Designing a minibinder against an M17 family peptidase N-terminal domain-containing protein

Target sequence: SQAARGTLVVFSDDALKLGKATTKALGAAAALVERAAAASKFKGKTGATLDILAPEGVKVDRLLVIGTGKAEEIKETDLLKFGGVLAGKIGSSADTVTVIAELPSAEMTAEQAASVASGMLLRAYKFDRYKTKKKDDEEKRGTVN

Starting binder sequence: DRERERRRERRREEGYGYKATATLVEPGGAMVFVFTKRPVPAETPEELLEQLANLRKQFKELQKKKQ

Predicted structure:
């Protein structure tokens, strides 16, 4: 296995708890999440984000933490939302995004992971399609498509 | 030159798709999914639906391997 490059995405509940595999993957950077959360007043609420640039202790350019709210209250529509939030935050600034499919209380099931991925891909598709509208200044010059 | 640069910036914002795959962080470890922006035009709805179906299948296969 190798360290993720670009942006690493993990999930935190509203007590700032991270999952076991997430904590292991972050290593020393796990402690950074608590300090950064206090500084930015991130409380792990559903859909909230904590964005840590150049985090010490893990070899990624960006660590993005998505709040789940209370772990026992996470719904499938929340998972879709987390995917959409992810898509909105990564915009054009990251080459690669790696998401650890683990919620604070347990690893995601396949259906849960699929919901997150679907939210991300659908939001990215929708965003790109709505930004493509008629362009008055678009030129018609022998372009092959 | 500034006009060309602005057009390139607009295209970057409007003209990308995503490639998504699933794997394990390590043998026996948690599932991860990796998203990579593609410098290609947006996918058709049919291609998007196919990618989603393939990802769902990949996640199910990985989940079975973890048992």
């Amino acid at each position: 296995s190798q360290a993720a490059r670009g942006t690493l995405v993990v999930f935190s509940d509203d007590a700032l708890k991270l999952g076991k595999a997430t904590t292991k993957a972050l290593g020393a950077a796990a402690a950074l999440v608590e300090r950064a959360a206090a500084a930015s007043k991130f409380k792990g609420k559903t859909g909230a984000t904590l964005d840590i640039l150049a985090p010490e202790g893990v070899k990624v350019d960006r660590l993005l933490v998505i709040g789940t709210g209370k772990a026992e209250e996470i719904k499938e529509t929340d998972l879709l939302k987390f995917g959409g939030v992810l898509a909105g935050k990564i915009g054009s600034s990251a080459d690669t995004v790696t998401v650890i499919a683990e919620l604070p209380s347990a690893e995601m099931t396949a259906e849960q992971a699929a919901s997150v991925a679907s939210g991300m891909l659908l939001r990215a598709y929708k965003f790109d399609r709505y930004k493509t509208k008629k362009k008055d200044d678009e030129e018609k010059r022998g372009t092959v498509n | 030159d500034r006009e060309r640069e602005r057009r390139r910036e607009r295209r970057r914002e409007e003209g990308y798709g995503y490639k998504a795959t699933a794997t394990l962080v390590e043998p026996g470890g948690a599932m991860v999914f990796v998203f990579t922006k593609r410098p290609v035009p947006a996918e058709t709805p049919e291609e998007l639906l196919e990618q989603l179906a393939n990802l769902r299948k990949q996640f199910k296969e990985l989940q079975k391997k973890k048992q």

All structures and binding changes here were predicted by a computational model, not measured.

1. Met31Trp, Leu48Val and Phe59Arg gave a large predicted loss against the starting design, the first reference. Binder Leu48 had rested against target Leu122 and Tyr125, and binder Phe59 against target Ala110, Ala113 and Ala114. A charged arginine probably suits that nonpolar patch poorly, but the variant could not be placed reliably, so its contacts were unknown.

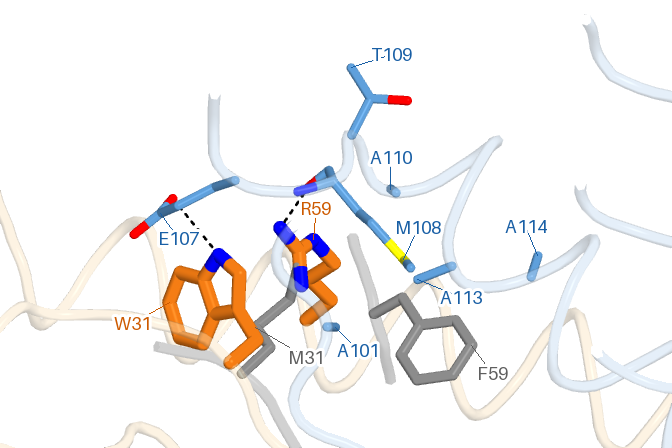
Met31Trp and Phe59Arg near target Ala101, Ala110 and Ala113, with old side chains gray, new ones orange and target residues blue. The close-ups each come from a single predicted structure, whose polar contacts are dashed; a bond that most other predictions lack is treated as absent in the text.

2. The predicted effect of Arg10Tyr, Lys37Thr and Glu43Trp was negative. Binder Thr37 gained hydrogen bonds to the target backbone at Ser93 and Asp95, and the new tryptophan reached target Leu121 and Tyr125. However, binder Phe35 lost its packing with target Val97 and Leu121, which may have outweighed those additions.

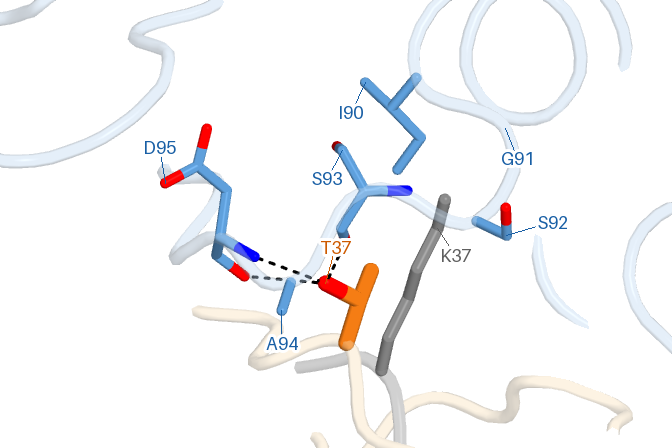
Lys37Thr beside target Ser93 and Asp95.

3. Lys37Arg, Thr44Asp and Lys60Leu left predicted binding about the same, and the reference stayed. The arginine hydrogen-bonded to the backbone of target Ser92, while the leucine kept contact with target Ala110 but gave up a salt bridge to target Glu111. These changes may have cancelled, or each mattered little.

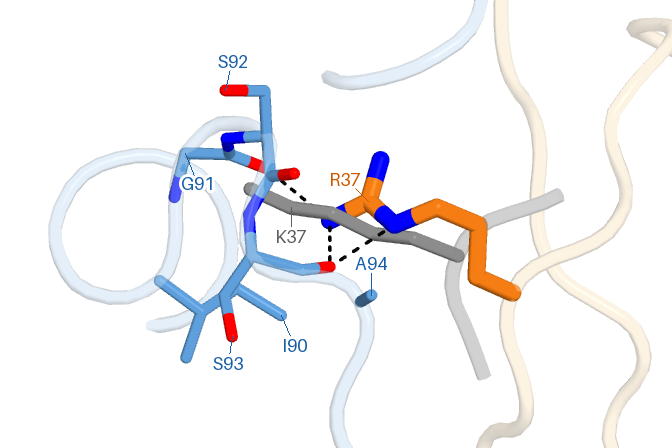
Lys37Arg beside target Gly91 and Ser92.

4. Met31Leu, Phe35Met and Pro45Ala were roughly neutral in the prediction and were not kept. Binder Met35 preserved the backbone hydrogen bond to target Val97 and still touched target Met120 and Leu121, while binder Ala45 let go of target Tyr125. A flexible hydrophobic chain could apparently stand in for the ring at 35.

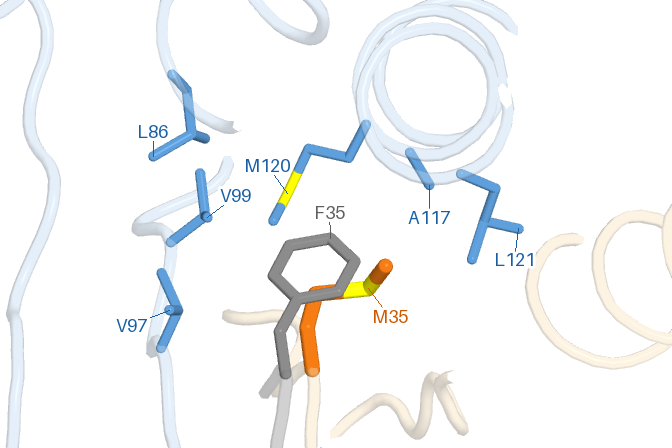
Phe35Met among target Val97, Met120 and Leu121.

5. A large predicted loss followed Ala30Ser, Phe33His and Phe35Asp. Both phenylalanines belonged to the binder's second strand, which paired with a target strand, and their rings had covered a surface including target Val99, Ala117 and Met120. No dependable complex emerged, plausibly because burying polar or charged groups there costs them their water without supplying new partners.

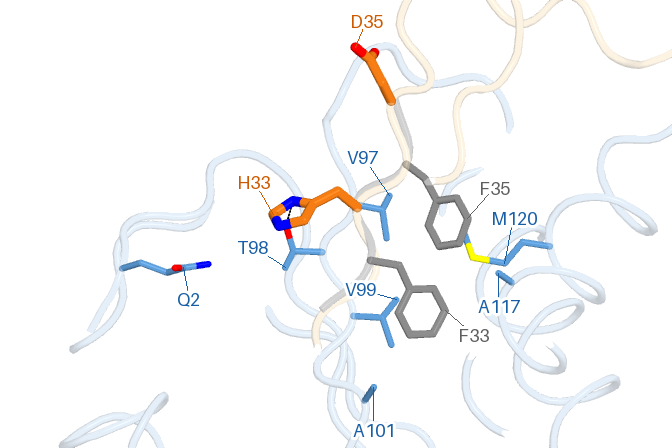
Phe33His and Phe35Asp near target Val99, Ala117 and Met120.

6. Glu14Ala, Met31Phe and Phe35Tyr had a negative predicted effect. Both new aromatic residues maintained the strand pairing, but binder Tyr35 no longer packed against target Val97 or Leu121. Its added hydroxyl may have fitted poorly in these hydrophobic surroundings, although the other mutations could have contributed.

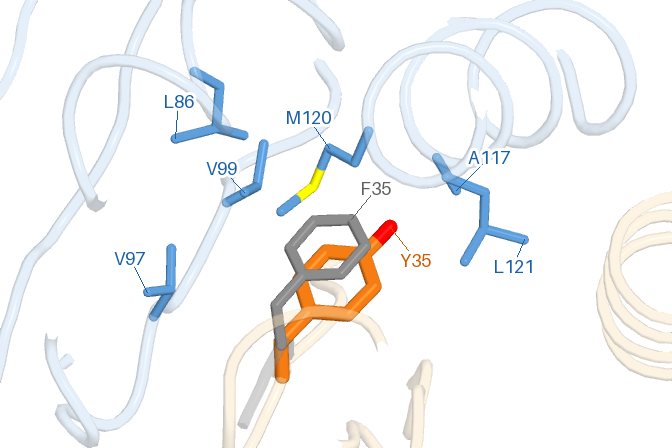
Phe35Tyr among target Val97, Val99 and Leu121.

7. Val34Ile, Phe35Glu and Lys66Asn produced a predicted loss. The binder strand shifted: Ile34 took over the site formed by target Val99, Ala117 and Met120, while the glutamate moved to target Thr96. This suggested that the site preferred a hydrocarbon to a charge, even at the price of rearrangement. Binder position 66 also lost its salt bridge to target Glu107.

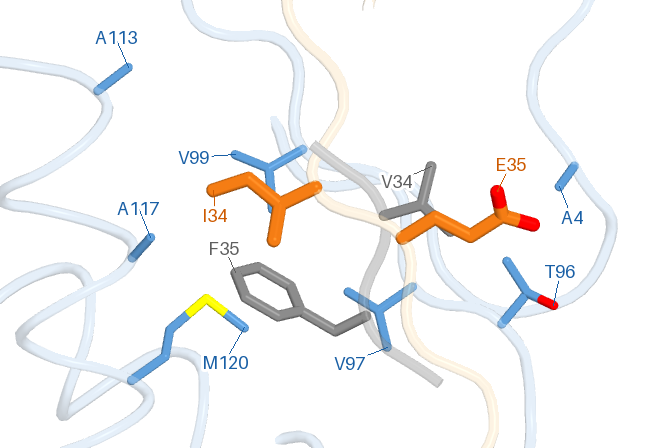
Phe35Glu and Val34Ile near target Thr96, Val99 and Met120.

8. Ala30Val, Phe33Met, Val34Thr and Lys60Arg produced a predicted gain, and all four entered the reference. Binder Val30 reached target Ala21, and the methionine retained the strand pairing and packing with target Val99, Ala113 and Val116. The threonine and arginine had much the same contacts as their predecessors. Elsewhere, binder Phe59 added target Met108 and Thr109, so a better-seated second helix may have helped, though no single mutation could be credited.

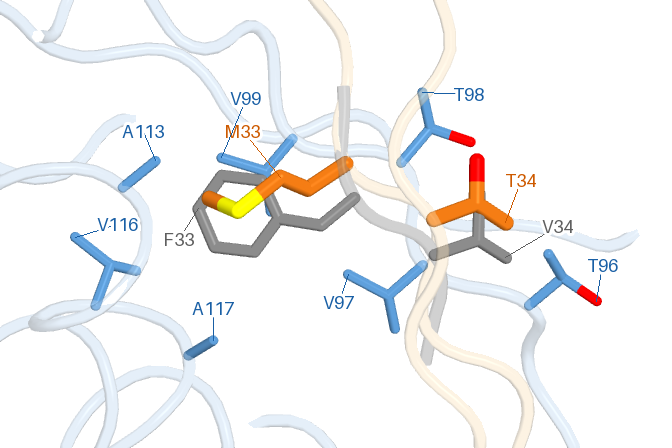
Phe33Met and Val34Thr near target Thr98, Val99 and Val116.

9. For Glu13Ala, Glu14Asp and Met31Trp, the predicted effect was strongly negative. Binder positions 13 and 14 had no lasting target contact before or after. The tryptophan hydrogen-bonded to target Glu107, but the binder shifted, and its Phe59 and Gln63 lost their hold on target Met108. The bulky indole may have disturbed the seating of that helix.

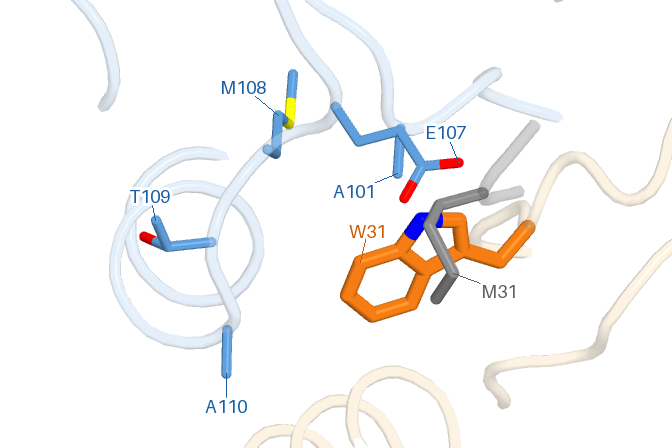
Met31Trp beside target Glu107 and Met108.

10. Phe35Trp, Ala42Leu and Thr44Pro led to a large predicted loss. The tryptophan kept the old contacts and extended to target Leu86, and the leucine met target Tyr125 and Asp128. Yet binder Phe59 withdrew from target Met108 and Thr109. An oversized ring or a stiffened loop could have been responsible; extra local contacts did not ensure a better overall fit.

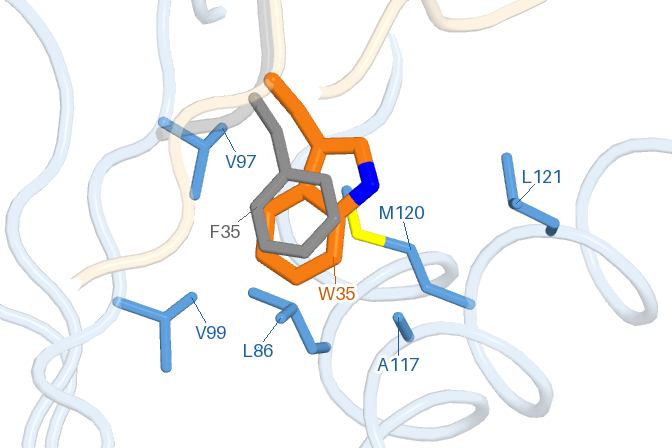
Phe35Trp among target Leu86, Val99 and Met120.

11. With Glu13Gln, Glu14Met, Met31Leu and Gln63Glu came a predicted loss. The leucine preserved the backbone bond to target Ala101, but binder residue 63 switched its hydrogen bond from the backbone of target Met108 to that of Ala110. Binder Phe59 also left target Met108. Unlike glutamine, a charged glutamate side chain cannot donate a hydrogen bond, which might explain the switch.

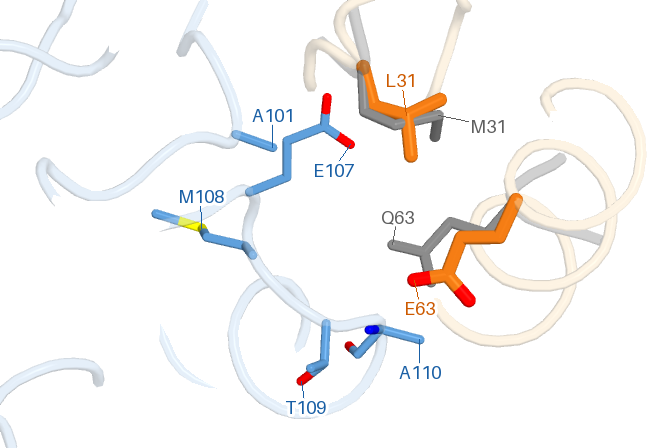
Met31Leu and Gln63Glu near target Ala101, Met108 and Ala110.

12. The predicted effect of Met31Asn, Val32Ile and Phe59Tyr was negative. Packing was retained, the asparagine added hydrogen bonding to target Glu107, and the tyrosine bonded to the target backbone at Ala101 and Met108. The contacts did not explain the loss, though new hydrogen bonds do not always repay the cost of removing polar groups from water.

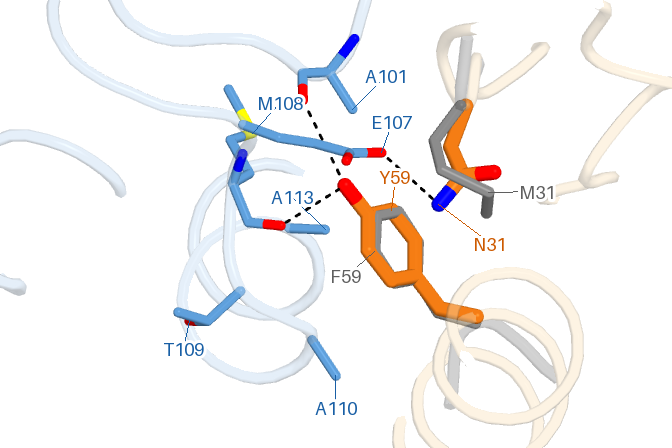
Phe59Tyr and Met31Asn near target Ala101, Glu107 and Met108.

13. Asp1Asn, Gln51Met and Leu52Ile had a positive predicted effect and were carried forward. Binder Leu52 had lain against target Ala117, Ser118 and Leu121; isoleucine instead met target Ala114 and Ser118. The binder shifted, and its Thr36 gained a hydrogen bond to target Thr96. Since binder residue 1 had no steady contact and 51 only grazed the target, altered branching at 52 was a plausible but unproven cause.

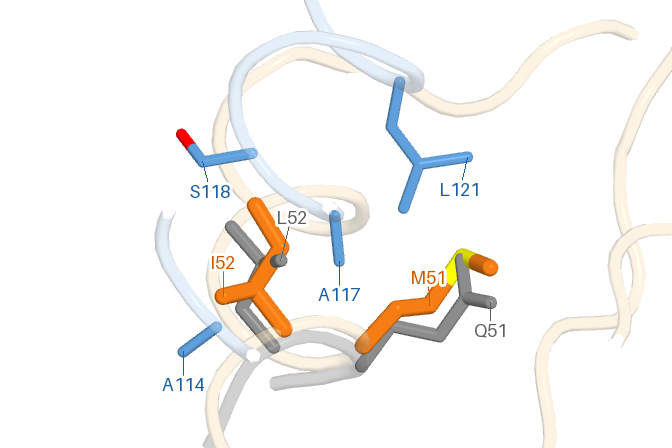
Leu52Ile and Gln51Met near target Ala114, Ser118 and Leu121.

14. Arg12Tyr, Phe59Asp and Lys66Arg brought a large predicted loss. Binder Phe59 had spanned target Ala101, Met108, Thr109, Ala110 and Ala113, of which aspartate touched only Ala110. The new arginine preserved the salt bridge to target Glu107, and the tyrosine found no steady partner, so replacing the ring with a small charged group was the likeliest cause.

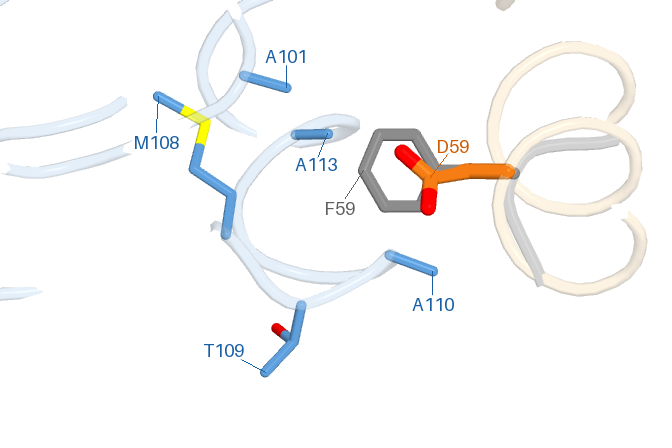
Phe59Asp among target Met108, Ala110 and Ala113.

15. Glu13Val, Tyr18Ser and Phe35Trp had a strongly negative predicted effect. Tyr18, on the binder's first strand, had covered target Met120, Leu121 and Ala124, and serine held none of them. Binder residue 13 also lost target Tyr130. The tryptophan reached target Leu86 and Ile90 as the binder shifted, but either failed to compensate or added strain of its own.

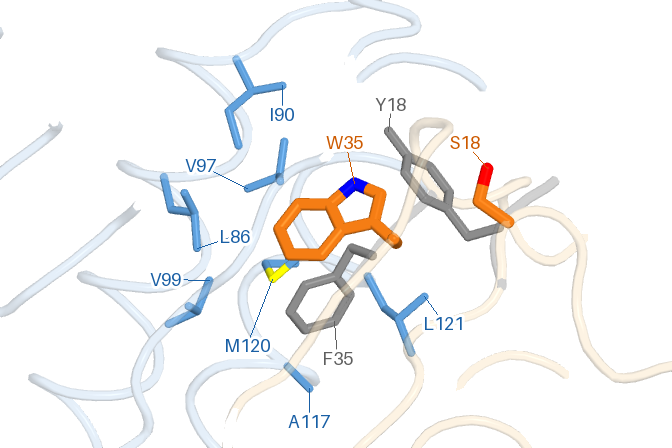
Phe35Trp and Tyr18Ser near target Leu86, Ile90 and Met120.

16. A large predicted loss accompanied Glu13Arg, Lys37Leu, Ile52Val and Lys66Phe. Binder Arg13 sat close to the similarly charged target Arg129, and the phenylalanine could not replace the salt bridge to target Glu107. The leucine traded a hydrogen bond to target Gly91 for backbone pairing with Asp95. The valine kept its predecessor's partners, so electrostatics seemed the more likely explanation.

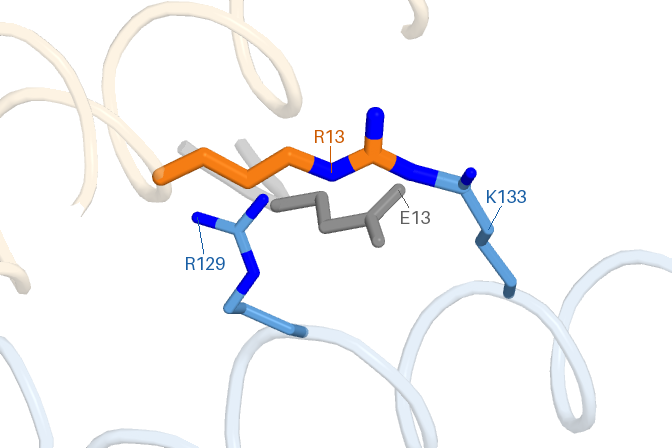
Glu13Arg near target Arg129 and Lys133, with the old binder laid onto the new pose.

17. Met33Leu, Glu43Asp and Leu55Pro resulted in a predicted loss. Binder Leu33 stayed paired with target Val99 but exchanged contact with target Val116 for Ala101. Proline lacks a backbone amide hydrogen and may have distorted the binder's second helix. Consistent with that, the binder moved and its Pro45 parted from target Tyr125.

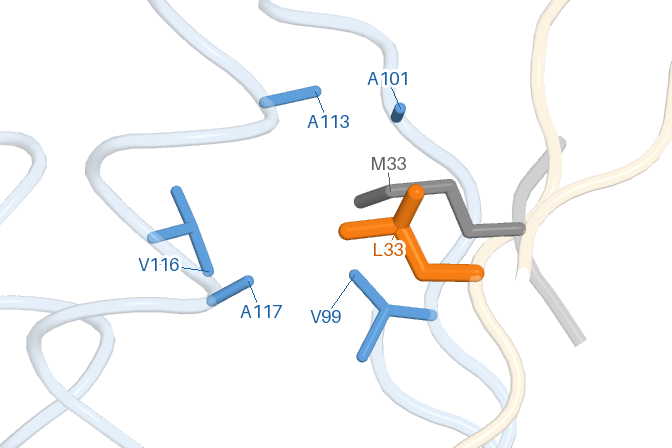
Met33Leu among target Val99, Ala101 and Val116.

18. Tyr18Trp, Thr36Lys and Lys37Arg yielded a predicted gain and became part of the reference. The tryptophan laid a broader ring over the same target Met120, Leu121 and Ala124. The arginine kept the hydrogen bond to the backbone of target Gly91 and added a salt bridge to target Asp128. Together these may have outweighed the lost bond between binder residue 36 and target Thr96. Lys37Arg had formed no such bridge in the neutral variant 3, so any benefit probably depended on context.

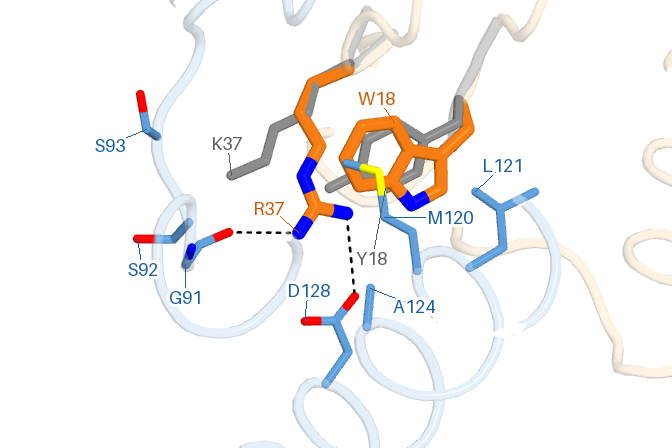
Tyr18Trp and Lys37Arg near target Gly91, Met120, Ala124 and Asp128.

Variant 18 was the best design overall, with a confidently modelled interface and a large predicted gain over the start. It combined the mutations of variants 8, 13 and 18.

Final binder sequence: NRERERRRERRREEGYGWKATATLVEPGGVMVMTFKRRPVPAETPEELLEMIANLRKQFRELQKKKQ

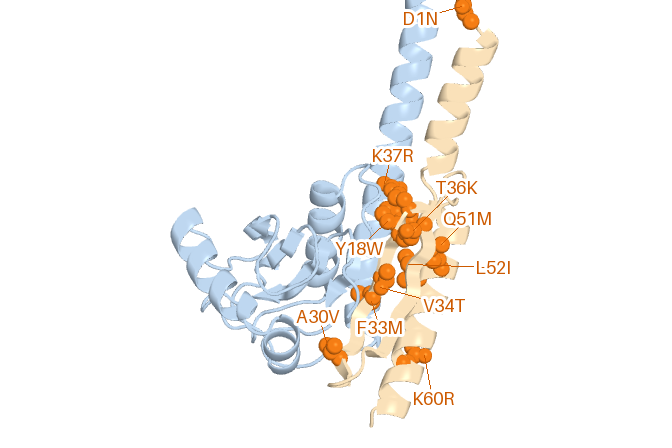
The final complex, with the target pale blue, the binder pale orange and side chains that differ from the start as orange spheres.

The predictions favored a binder strand whose positions 31, 33 and 35 paired with the backbone of target Ala101, Val99 and Val97. Its preferred side chains were hydrophobic and not oversized: valine at 30, methionine at 31 and 33, and phenylalanine at 35, where methionine also seemed tolerated. Alongside it, they favored a large aromatic at binder position 18 over target Met120, Leu121 and Ala124.

On the binder's second helix, the favored arrangement placed Leu48 and Ile52 against the target helix and Phe59 in the patch around target Met108 and Ala113. Polar contacts bordered this core: binder Arg37, Arg56 and Lys66 paired with target Asp128, Glu111 and Glu107, respectively, and binder Gln63 bonded to the target backbone.

Because mutations always came in groups, the warnings remained inferences. The predictions disfavored charge or an added hydroxyl at binder positions 35 and 59, tryptophan at 31 or 35, a small residue at 18, and proline in the middle of the second helix. Added contacts alone were a poor guide, especially when existing hydrophobic packing loosened.